Nanobody design against a Plakobranchidae glutathione peroxidase

Target, glutathione peroxidase from Plakobranchidae: MIKKESAMDWKRTTWACSTKCLFVLLLCSLVSQCNCDNEEDFYSYTVKDIHGNKVSLEAYRGKVSLVANVASECGYTDNHYSGMVLLQQTFAHTGRFNVLAFPCNQFGEQEPGSDEEIYHFAHDKRKINFPLFAKVNVRDRDVDPAWLYLSRTSEEVPKWNFYKYLVNHNGHVINVWGPQVDPEDVREDIHRAILETYNHDQNNRDEF

Starting nanobody, numbered sequentially along the chain: EVQLVESGGGLVQAGGSLRLSCVASGITISNKAMAWYRQPPGNERDWVATINGDRTYYADSVKGRFTVSRDNAKNTLYLQMNSLEPEDTATYYCWDATFQIWGQGTLVTVSS

A model of the two together, with the target as the first chain:
């Protein structure tokens, strides 16, 4: 891989978005709506941390994320928390990977606690080493915008607790797994995605 | 225990400069994603700047005026604020993305 269509692809994405708003030369405000600098990806969203503060996901851009809807009272809970802790530990030395956990009560009402109770479960009982966010909805009504991005761009809406979305360094979903797939079984996909971050960094450094 | 302690806030006239510091303890901040946020009086906390590895990102309202950096030897994150405007008046917070820890904040007041 590969080549450098990078200049053309970069430039084309920027210009194509601007010009693809069709006949926008004289058309009213449509030109202003096609803004390639505002291309949305997972890391362009703002969410709430487990303490209720708004935080930008830009902090995770350039890294690989395993994004999961979690619950404390599910049959998959013990295995998934343990497996995700191990994944975070396994790739910690790279500085290029995070599990991003979002509590959700939509499946069997298996995450009924307050954000404070969820924090206590995750940190005090499960000793997590990865980021935890405020409880969200991931489907149906009042869906968190970041989760709507995950489901729409992957065409996979969570059907139970512990759906896992692998998000690459550019904020695009590259794999999705349901709760029957253990976190440990996705390790190779994570490793491969991390290797791609080194290729990306090399290309960007050359553009400086 | 992970802690972030901000300092360097104060009163400055419009057009002036300040440098904020955030000293980290309990973690090593090298190559980690860290950010500055600010909360203007009576408003929600807004993102200001992020440093992630060697990359930096800025809110549109501060681009060209603010610079985020870090000193790994001192385990300290900095925010250099130049060309300050009264609208920059806020409490500024340091944040760590990995442990999701907030500092206590340092107040910056920019007078006309």
């Amino acid at each position: 891989m590969i080549k450098k269509e990078s200049a053309m692809d970069w430039k084309r994405t920027t210009w194509a978005c601007s010009t693809k708003c069709l006949f926008v030369l004289l058309l009213c405000s449509l030109v202003s709506q096609c803004n390639c600098d505002n291309e949305e990806d997972f890391y362009s969203y703002t969410v709430k941390d487990i303490h209720g503060n708004k935080v930008s996901l830009e902090a995770y851009r350039g890294k690989v994320s395993l994004v999961a809807n979690v619950a404390s009272e599910c049959g998959y809970t013990d295995n998934h928390y343990s497996g995700m802790v191990l994944l975070q530990q396994t790739f910690a030395h790279t500085g290029r990977f995070n599990v991003l956990a979002f509590p959700c009560n939509q499946f069997g009402e298996q995450e009924p606690g307050s954000d404070e109770e969820i924090y206590h479960f995750a940190h005090d009982k499960r000793k997590i080493n990865f980021p935890l966010f405020a409880k969200v909805n991931v489907r149906d009504r009042d869906v968190d915008p970041a989760w709507l991005y995950l489901s729409r761009t992957s065409e996979e809406v969570p059907k139970w607790n512990f759906y896992k979305y692998l998000v690459n360094h550019n904020g695009h979903v590259i794999n999705v797994w349901g709760p029957q797939v253990d976190p440990e079984d996705v390790r190779e996909d994570i490793h491969r995605a991390i290797l791609e971050t080194y290729n990306h960094d090399q290309n960007n450094r050359d553009e400086f | 225990e992970v802690q972030l302690v901000e300092s360097g806030g104060g009163l400055v006239q419009a057009g002036g400069s300040l440098r904020l510091s955030c000293v980290a303890s309990g973690i090593t901040i090298s190559n980690k994603a860290m950010a500055w946020y600010r909360q203007p009086p009576g408003n929600e906390r807004d993102w200001v700047a992020t440093i992630n590895g060697d990359r930096t990102y800025y809110a549109d309202s501060v681009k060209g005026r603010f610079t985020v950096s870090r000193d790994n030897a001192k385990n300290t994150l900095y925010l250099q604020m130049n060309s300050l405007e009264p609208e920059d008046t806020a409490t500024y917070y340091c944040w760590d993305a990995t442990f999701q820890i907030w500092g206590q904040g340092t107040l910056v007041t920019v007078s006309s």

All structures and outcomes here were predicted rather than measured, and real binding may differ.

Round 1. G53F replaced a binder CDR2 glycine that had no lasting contact with the target. Seemingly, the variant's predicted affinity was about the same as that of the starting design, which remained the reference. F53 lay against target K63, while binder R55 lost its salt bridge to target D201. Either these changes offset each other or neither mattered much.

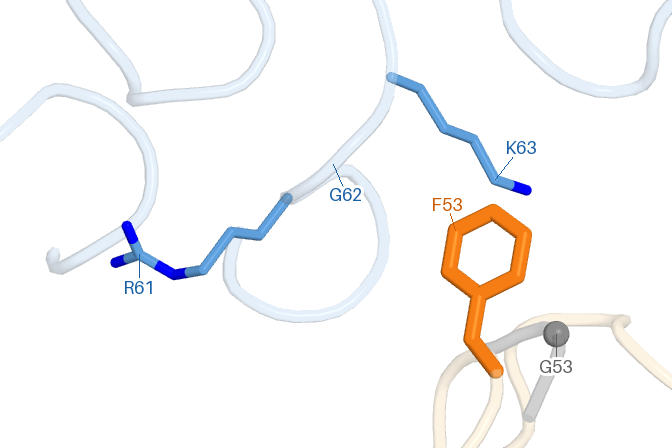
G53F beside target R61, G62 and K63, with the old side chain in gray, the new one in orange and target residues in blue. Here and below, any dashes link polar atoms that lie close in one sampled model; the description keeps to bonds found in a majority of the models.

Round 2. K32L replaced a CDR1 lysine that made no consistent target contact. Note re K32L: it greatly improved predicted affinity, and the variant became the reference. L32 did not engage the target either, but binder N31 gained a backbone hydrogen bond to target K63 and contact with target G95, and binder T98 hydrogen-bonded to target N98. The effect was probably indirect, with the uncharged leucine helping the loops settle against the target.

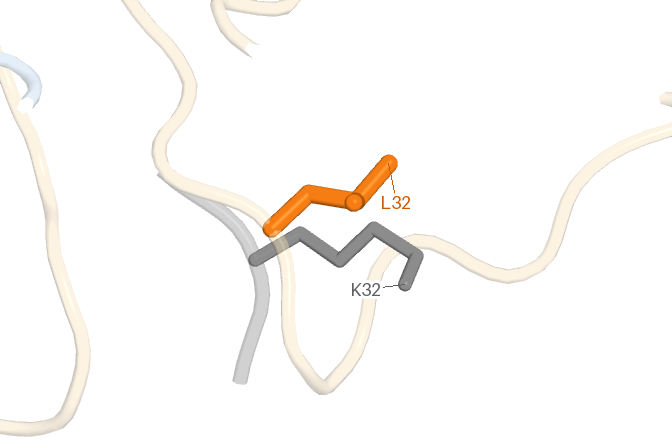
K32L, with no target residue close enough to be drawn.

Round 3. T98I and F99P were made together in CDR3, where T98 had hydrogen-bonded to target N98 and F99 had grazed target N129. Predicted binding after these mutations deteriorated sharply, and both were dropped. I98 rested against target Y60, N98 and P131, P99 made no lasting contact, and binder N31 lost its contacts with target K63 and G95. Proline may have distorted the loop by restricting its backbone, but neither mutation was tested alone.

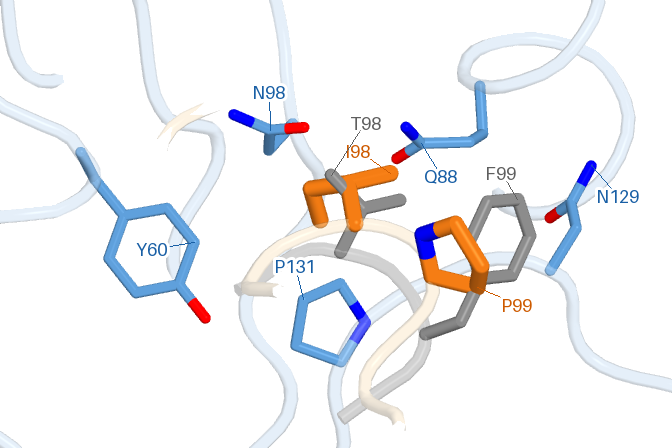
T98I and F99P with target Y60, Q88, N98, N129 and P131.

Round 4. T98V swapped the threonine that hydrogen-bonded to target N98 for a nonpolar residue of similar shape. The way I saw it, this was a non-event for predicted binding, and the reference stood. V98 only brushed target Q88, N98, N129, F130 and P131, and the salt bridge from binder R55 to target D201 disappeared. Neither that bridge nor the threonine's hydrogen bond seemed essential.

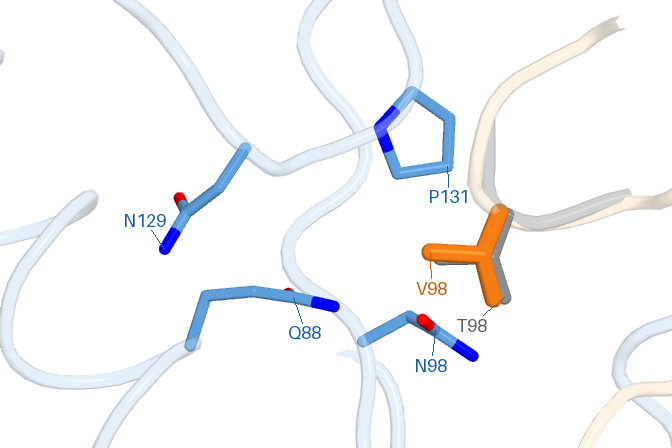
T98V with target Q88, N98, N129 and P131.

Round 5. R55L in CDR2 was paired with Q100K in CDR3. R55 had formed the salt bridge with target D201, while Q100 had lain against target P131 and hydrogen-bonded to the backbone of target L132. In this variant, the binder's predicted hold on the target was far weaker, and the pair was discarded. The binder could not be placed reliably, leaving no new contacts to read. Lysine may have been a poor substitute for a neutral amide facing the target backbone, though its effect could not be separated from that of R55L.

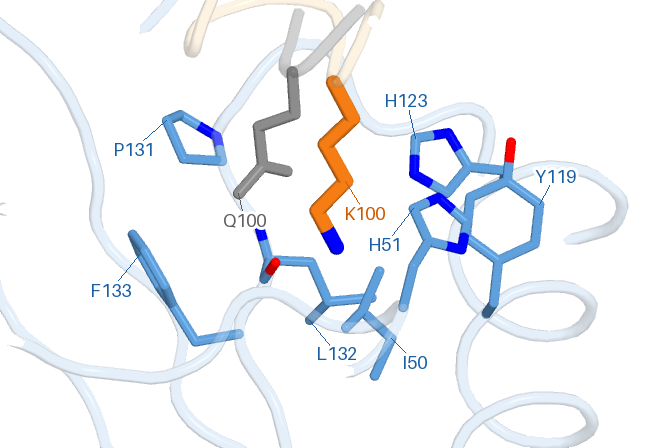
Q100K, laid onto the earlier design's pose, with target residues including P131, L132 and F133.

Round 6. A97R replaced a CDR3 alanine that sat against target Y60 and hydrogen-bonded to it through the backbone. The variant's predicted affinity appeared far lower than the reference's, so it was not kept. No dependable binding arrangement emerged. A long, charged side chain probably did not fit where the loop approached the tyrosine so closely.

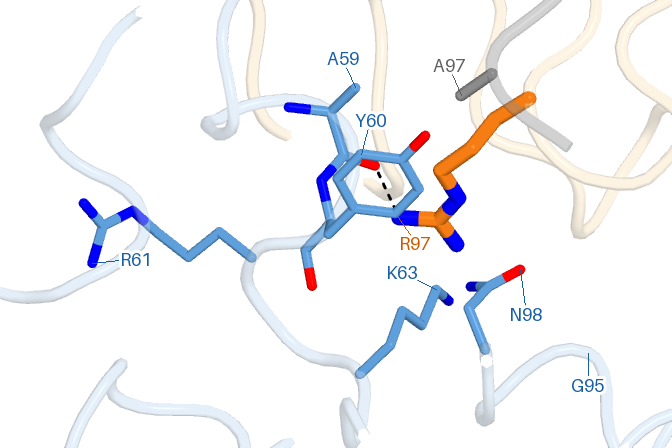
A97R with target A59, Y60, R61, K63, G95 and N98.

Round 7. T98F put an aromatic ring in place of the threonine bonded to target N98. Note re T98F: it left computed affinity about as it was and was not carried forward. F98 leaned on target Q88, while binder N31 lost contact with target G95. The position apparently had room for a large side chain but drew no net benefit from it.

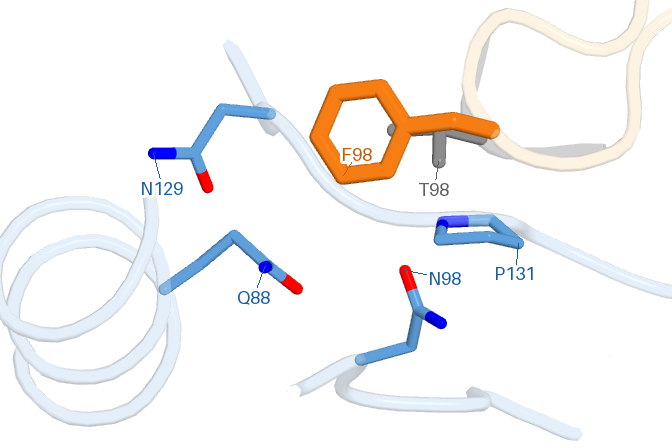
T98F with target Q88, N98, N129 and P131.

Round 8. N31D in CDR1 was combined with R55I in CDR2. N31 had touched target G95 and made a backbone hydrogen bond to target K63, and R55 had paired with target D201. Modelled binding after these mutations deteriorated, and the reference stayed. D31 only skimmed target K63, I55 had no stable partner, and binder T98 lost its bond to target N98. Both mutations made the binder more negative and contacts were lost at both sites, so either could have contributed.

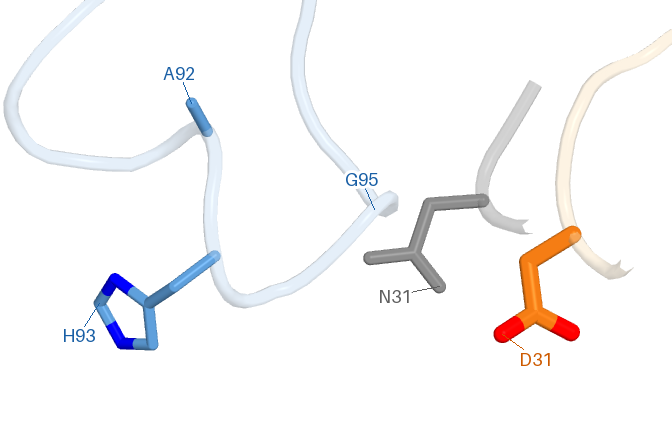
N31D with target A92, H93 and G95.

Round 9. G53F was tried again, now in the presence of K32L, with the glycine still making no regular target contact. As I read it, this was a gain for predicted binding, and the variant became the reference. The ring lay against target G95 and R96, rather than K63 as in round 1, and binder N31 gained a hydrogen bond to the backbone of target H93. Glycine's exposed backbone and arginine's long side chain can both accommodate a flat ring, and K32L may have brought that surface within reach.

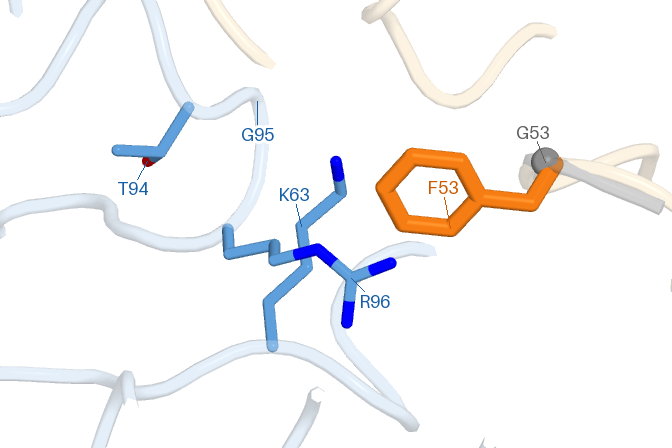
G53F with target K63, T94, G95 and R96.

Round 10. W95I replaced the CDR3 tryptophan that covered target V55 and A59. In the W95I variant, the binder's hold on the target was computed to be much weaker, and the reference was retained. The model found no trustworthy placement for the binder. With the surrounding residues unchanged, the smaller, branched isoleucine presumably fitted this nonpolar patch poorly.

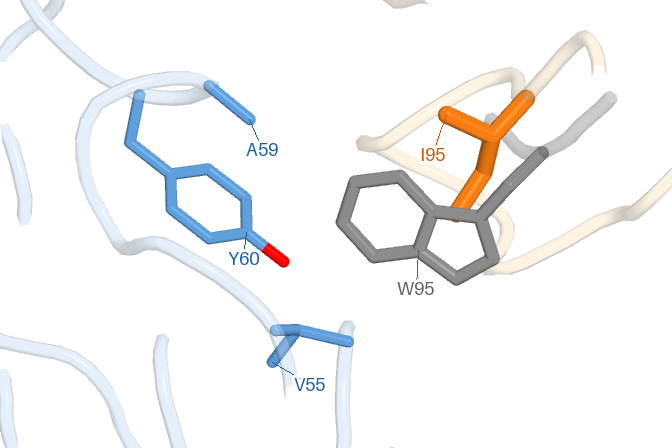
W95I with target V55, A59 and Y60.

Round 11. N52E changed the CDR2 asparagine that hydrogen-bonded to the backbone of target R61. Seemingly, predicted affinity fell far below that of the reference, and the mutation was dropped. The modelled complex was too uncertain for contacts to be assigned. Glutamate is longer, charged and unable to donate a hydrogen bond to a backbone carbonyl, any of which might have explained the loss.

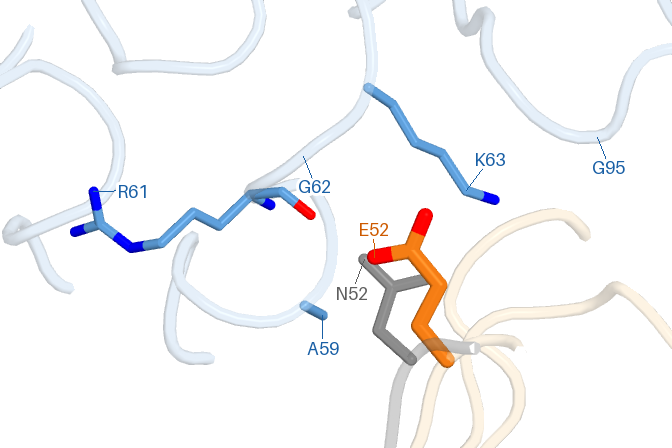
N52E with target A59, R61, G62, K63 and G95.

Round 12. F53N and Y57R were made together in CDR2, where F53 had rested on target G95 and R96, and Y57 on target R61. Note re this pair: it left predicted affinity essentially as it was, and neither mutation was adopted. N53 only lightly touched target K63, G95 and R96, and binder N52 gained contact with target K63. R57 lay against target E58 and formed a salt bridge with it, but also came near the positive charge of target R61. The new attraction may have been cancelled by that repulsion and the loss of the rings.

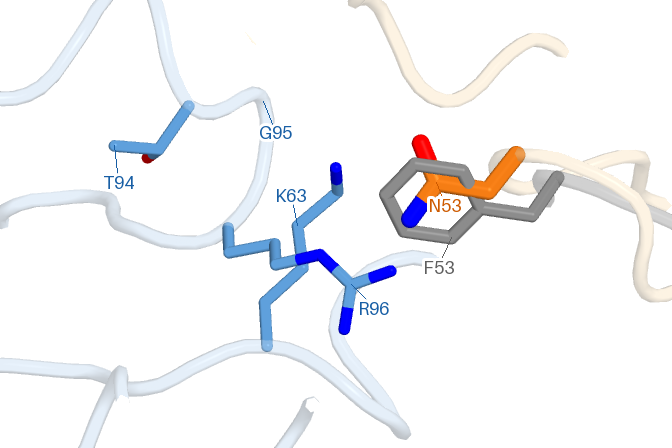
F53N with target K63, T94, G95 and R96.

Round 13. T98G removed the side chain of the CDR3 residue that hydrogen-bonded to target N98. Expected binding after T98G worsened, so threonine stayed. G98 made only glancing contact with target N98, F130 and P131. Binder N31, F53 and R55 also lost their links to target H93, G95 and D201, respectively. Since valine and phenylalanine had been tolerated, a more flexible loop was a likelier cause than the missing hydroxyl.

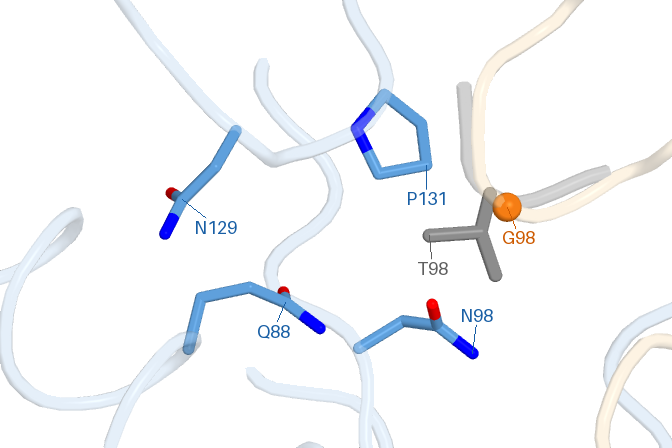
T98G with target Q88, N98, N129 and P131.

Round 14. N31D was combined with A97L. N31 had hydrogen-bonded with target K63 and H93 and touched target G95, while A97 had nestled against target Y60 and bonded to it through the backbone. The way I saw it, the pair was a heavy loss for predicted binding, and it was discarded. D31 left the interface, whereas L97 kept the backbone bond and pressed on target A59 and Y60. Binder A33 lost target A59, binder N52 switched its bond from target R61 to G95, and binder F53 traded target R96 for T94. Binder R55 ended up near the like-charged target R96. Leucine's bulk may have displaced the neighbouring loops, although N31D could have shared the blame.

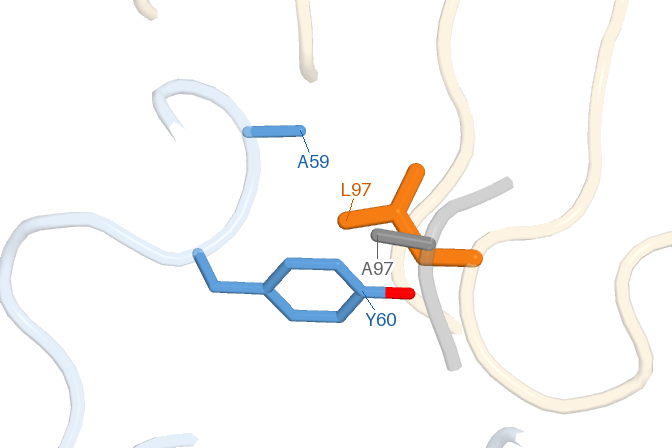
A97L with target A59 and Y60.

Round 15. A97T, made alone, replaced the alanine against target Y60 with a modestly larger residue. In this variant, the binder's modelled hold was far weaker, and alanine was kept. T97 preserved the backbone bond and touched target A59 and Y60, and binder W95 also reached that tyrosine. However, binder N31, A33 and N52 lost their interactions with target G95, A59 and R61, respectively. Together with the arginine and leucine variants, this suggested that extra bulk here disturbed the seating of CDR1 and CDR2.

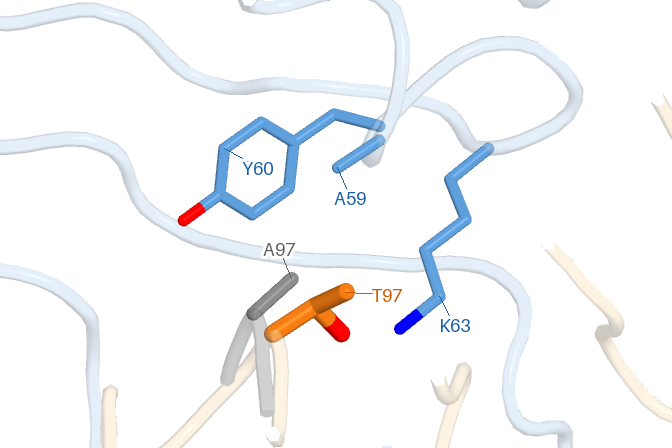
A97T with target A59, Y60 and K63.

Round 16. N52A removed the CDR2 amide that bonded to the backbone of target R61. Compared with the reference, the variant's computed affinity appeared much lower, and it was set aside. A52 scarcely reached target R61. With both a short nonpolar residue and a longer acidic one faring badly, the position probably depended on asparagine's particular reach and hydrogen bonding.

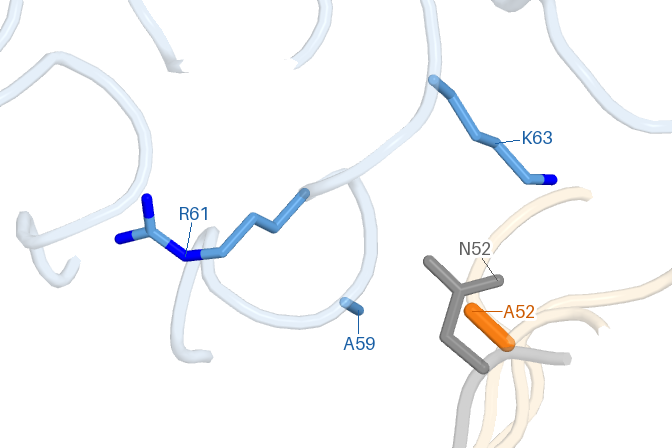
N52A with target A59, R61 and K63.

Round 17. A33G in CDR1 was paired with W95I in CDR3. A33 had touched target A59, and W95 had covered target V55 and A59. Note re A33G with W95I: the pair improved predicted affinity, and the variant became the reference. G33 only grazed target K63, and I95 made no persistent target contact. Binder T50 now lay against target E58 and hydrogen-bonded to its backbone, and binder N52 met target K63. Meanwhile, binder N31 and F53 lost target G95, and binder W102 lost its hydrogen bond to target D49. W95I alone had fared very badly on the same reference, so A33G evidently changed its effect, perhaps because trimming both residues let the binder reseat near target E58. A33G was not tested alone.

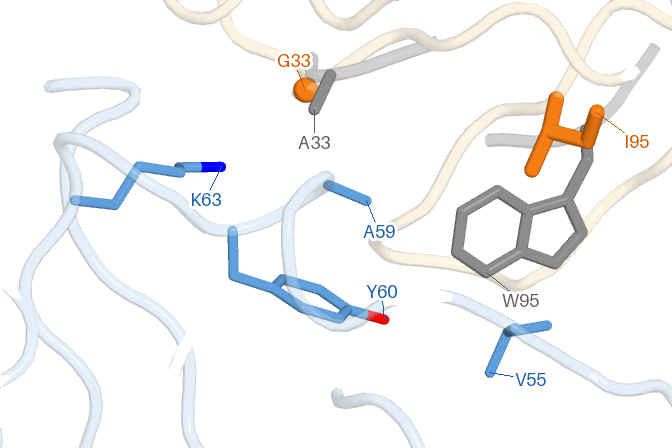
A33G and W95I with target V55, A59, Y60 and K63.

The best design overall was that of round 17, carrying K32L, A33G, G53F and W95I. It was predicted to bind far better than the starting nanobody, and its interface was modelled with confidence.

Final sequence: EVQLVESGGGLVQAGGSLRLSCVASGITISNLGMAWYRQPPGNERDWVATINFDRTYYADSVKGRFTVSRDNAKNTLYLQMNSLEPEDTATYYCIDATFQIWGQGTLVTVSS

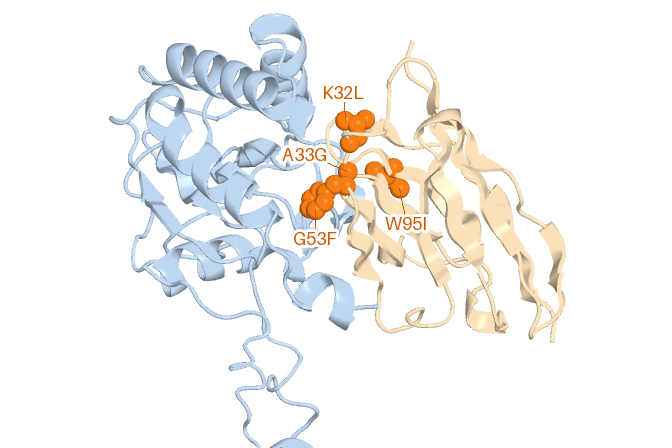
The whole final complex, with the target in pale blue, the binder in pale orange and side chains that differ from the start as orange spheres.

The predictions favored a binder seated closely over the target stretch from K54 to K63. The clearest preferences were for asparagine at binder position 52, bonding to the backbone of target A59 and R61, and for a small alanine at 97 against target Y60. Leucine was favored over lysine at binder position 32, and with it in place a phenylalanine at 53 helped, ending up against target G62 and R96. Binder position 95 suited tryptophan, or isoleucine when accompanied by glycine at 33. Position 98 accepted threonine, valine or phenylalanine.

Other binder residues supported the final modelled interface but were never varied alone. The aromatic framework residues Y37, W47 and W102 covered target V55, S56 and E58, while binder E44 formed a salt bridge with target K54. In CDR1 and CDR2, N31 bonded to the backbone of target H93, T50 met target E58 and A59, and Y57 lay on target R61. In CDR3, F99 touched target N129, and Q100 engaged target P131 and L132. The salt bridge from binder R55 to target D201 appeared dispensable.

On the binder, the predictions disfavored larger residues at 97, glutamate or alanine at 52, glycine at 98, and W95I without A33G. They also disfavored T98I with F99P, R55L with Q100K, and N31D with either R55I or A97L, although the responsibility within each pair remained unresolved.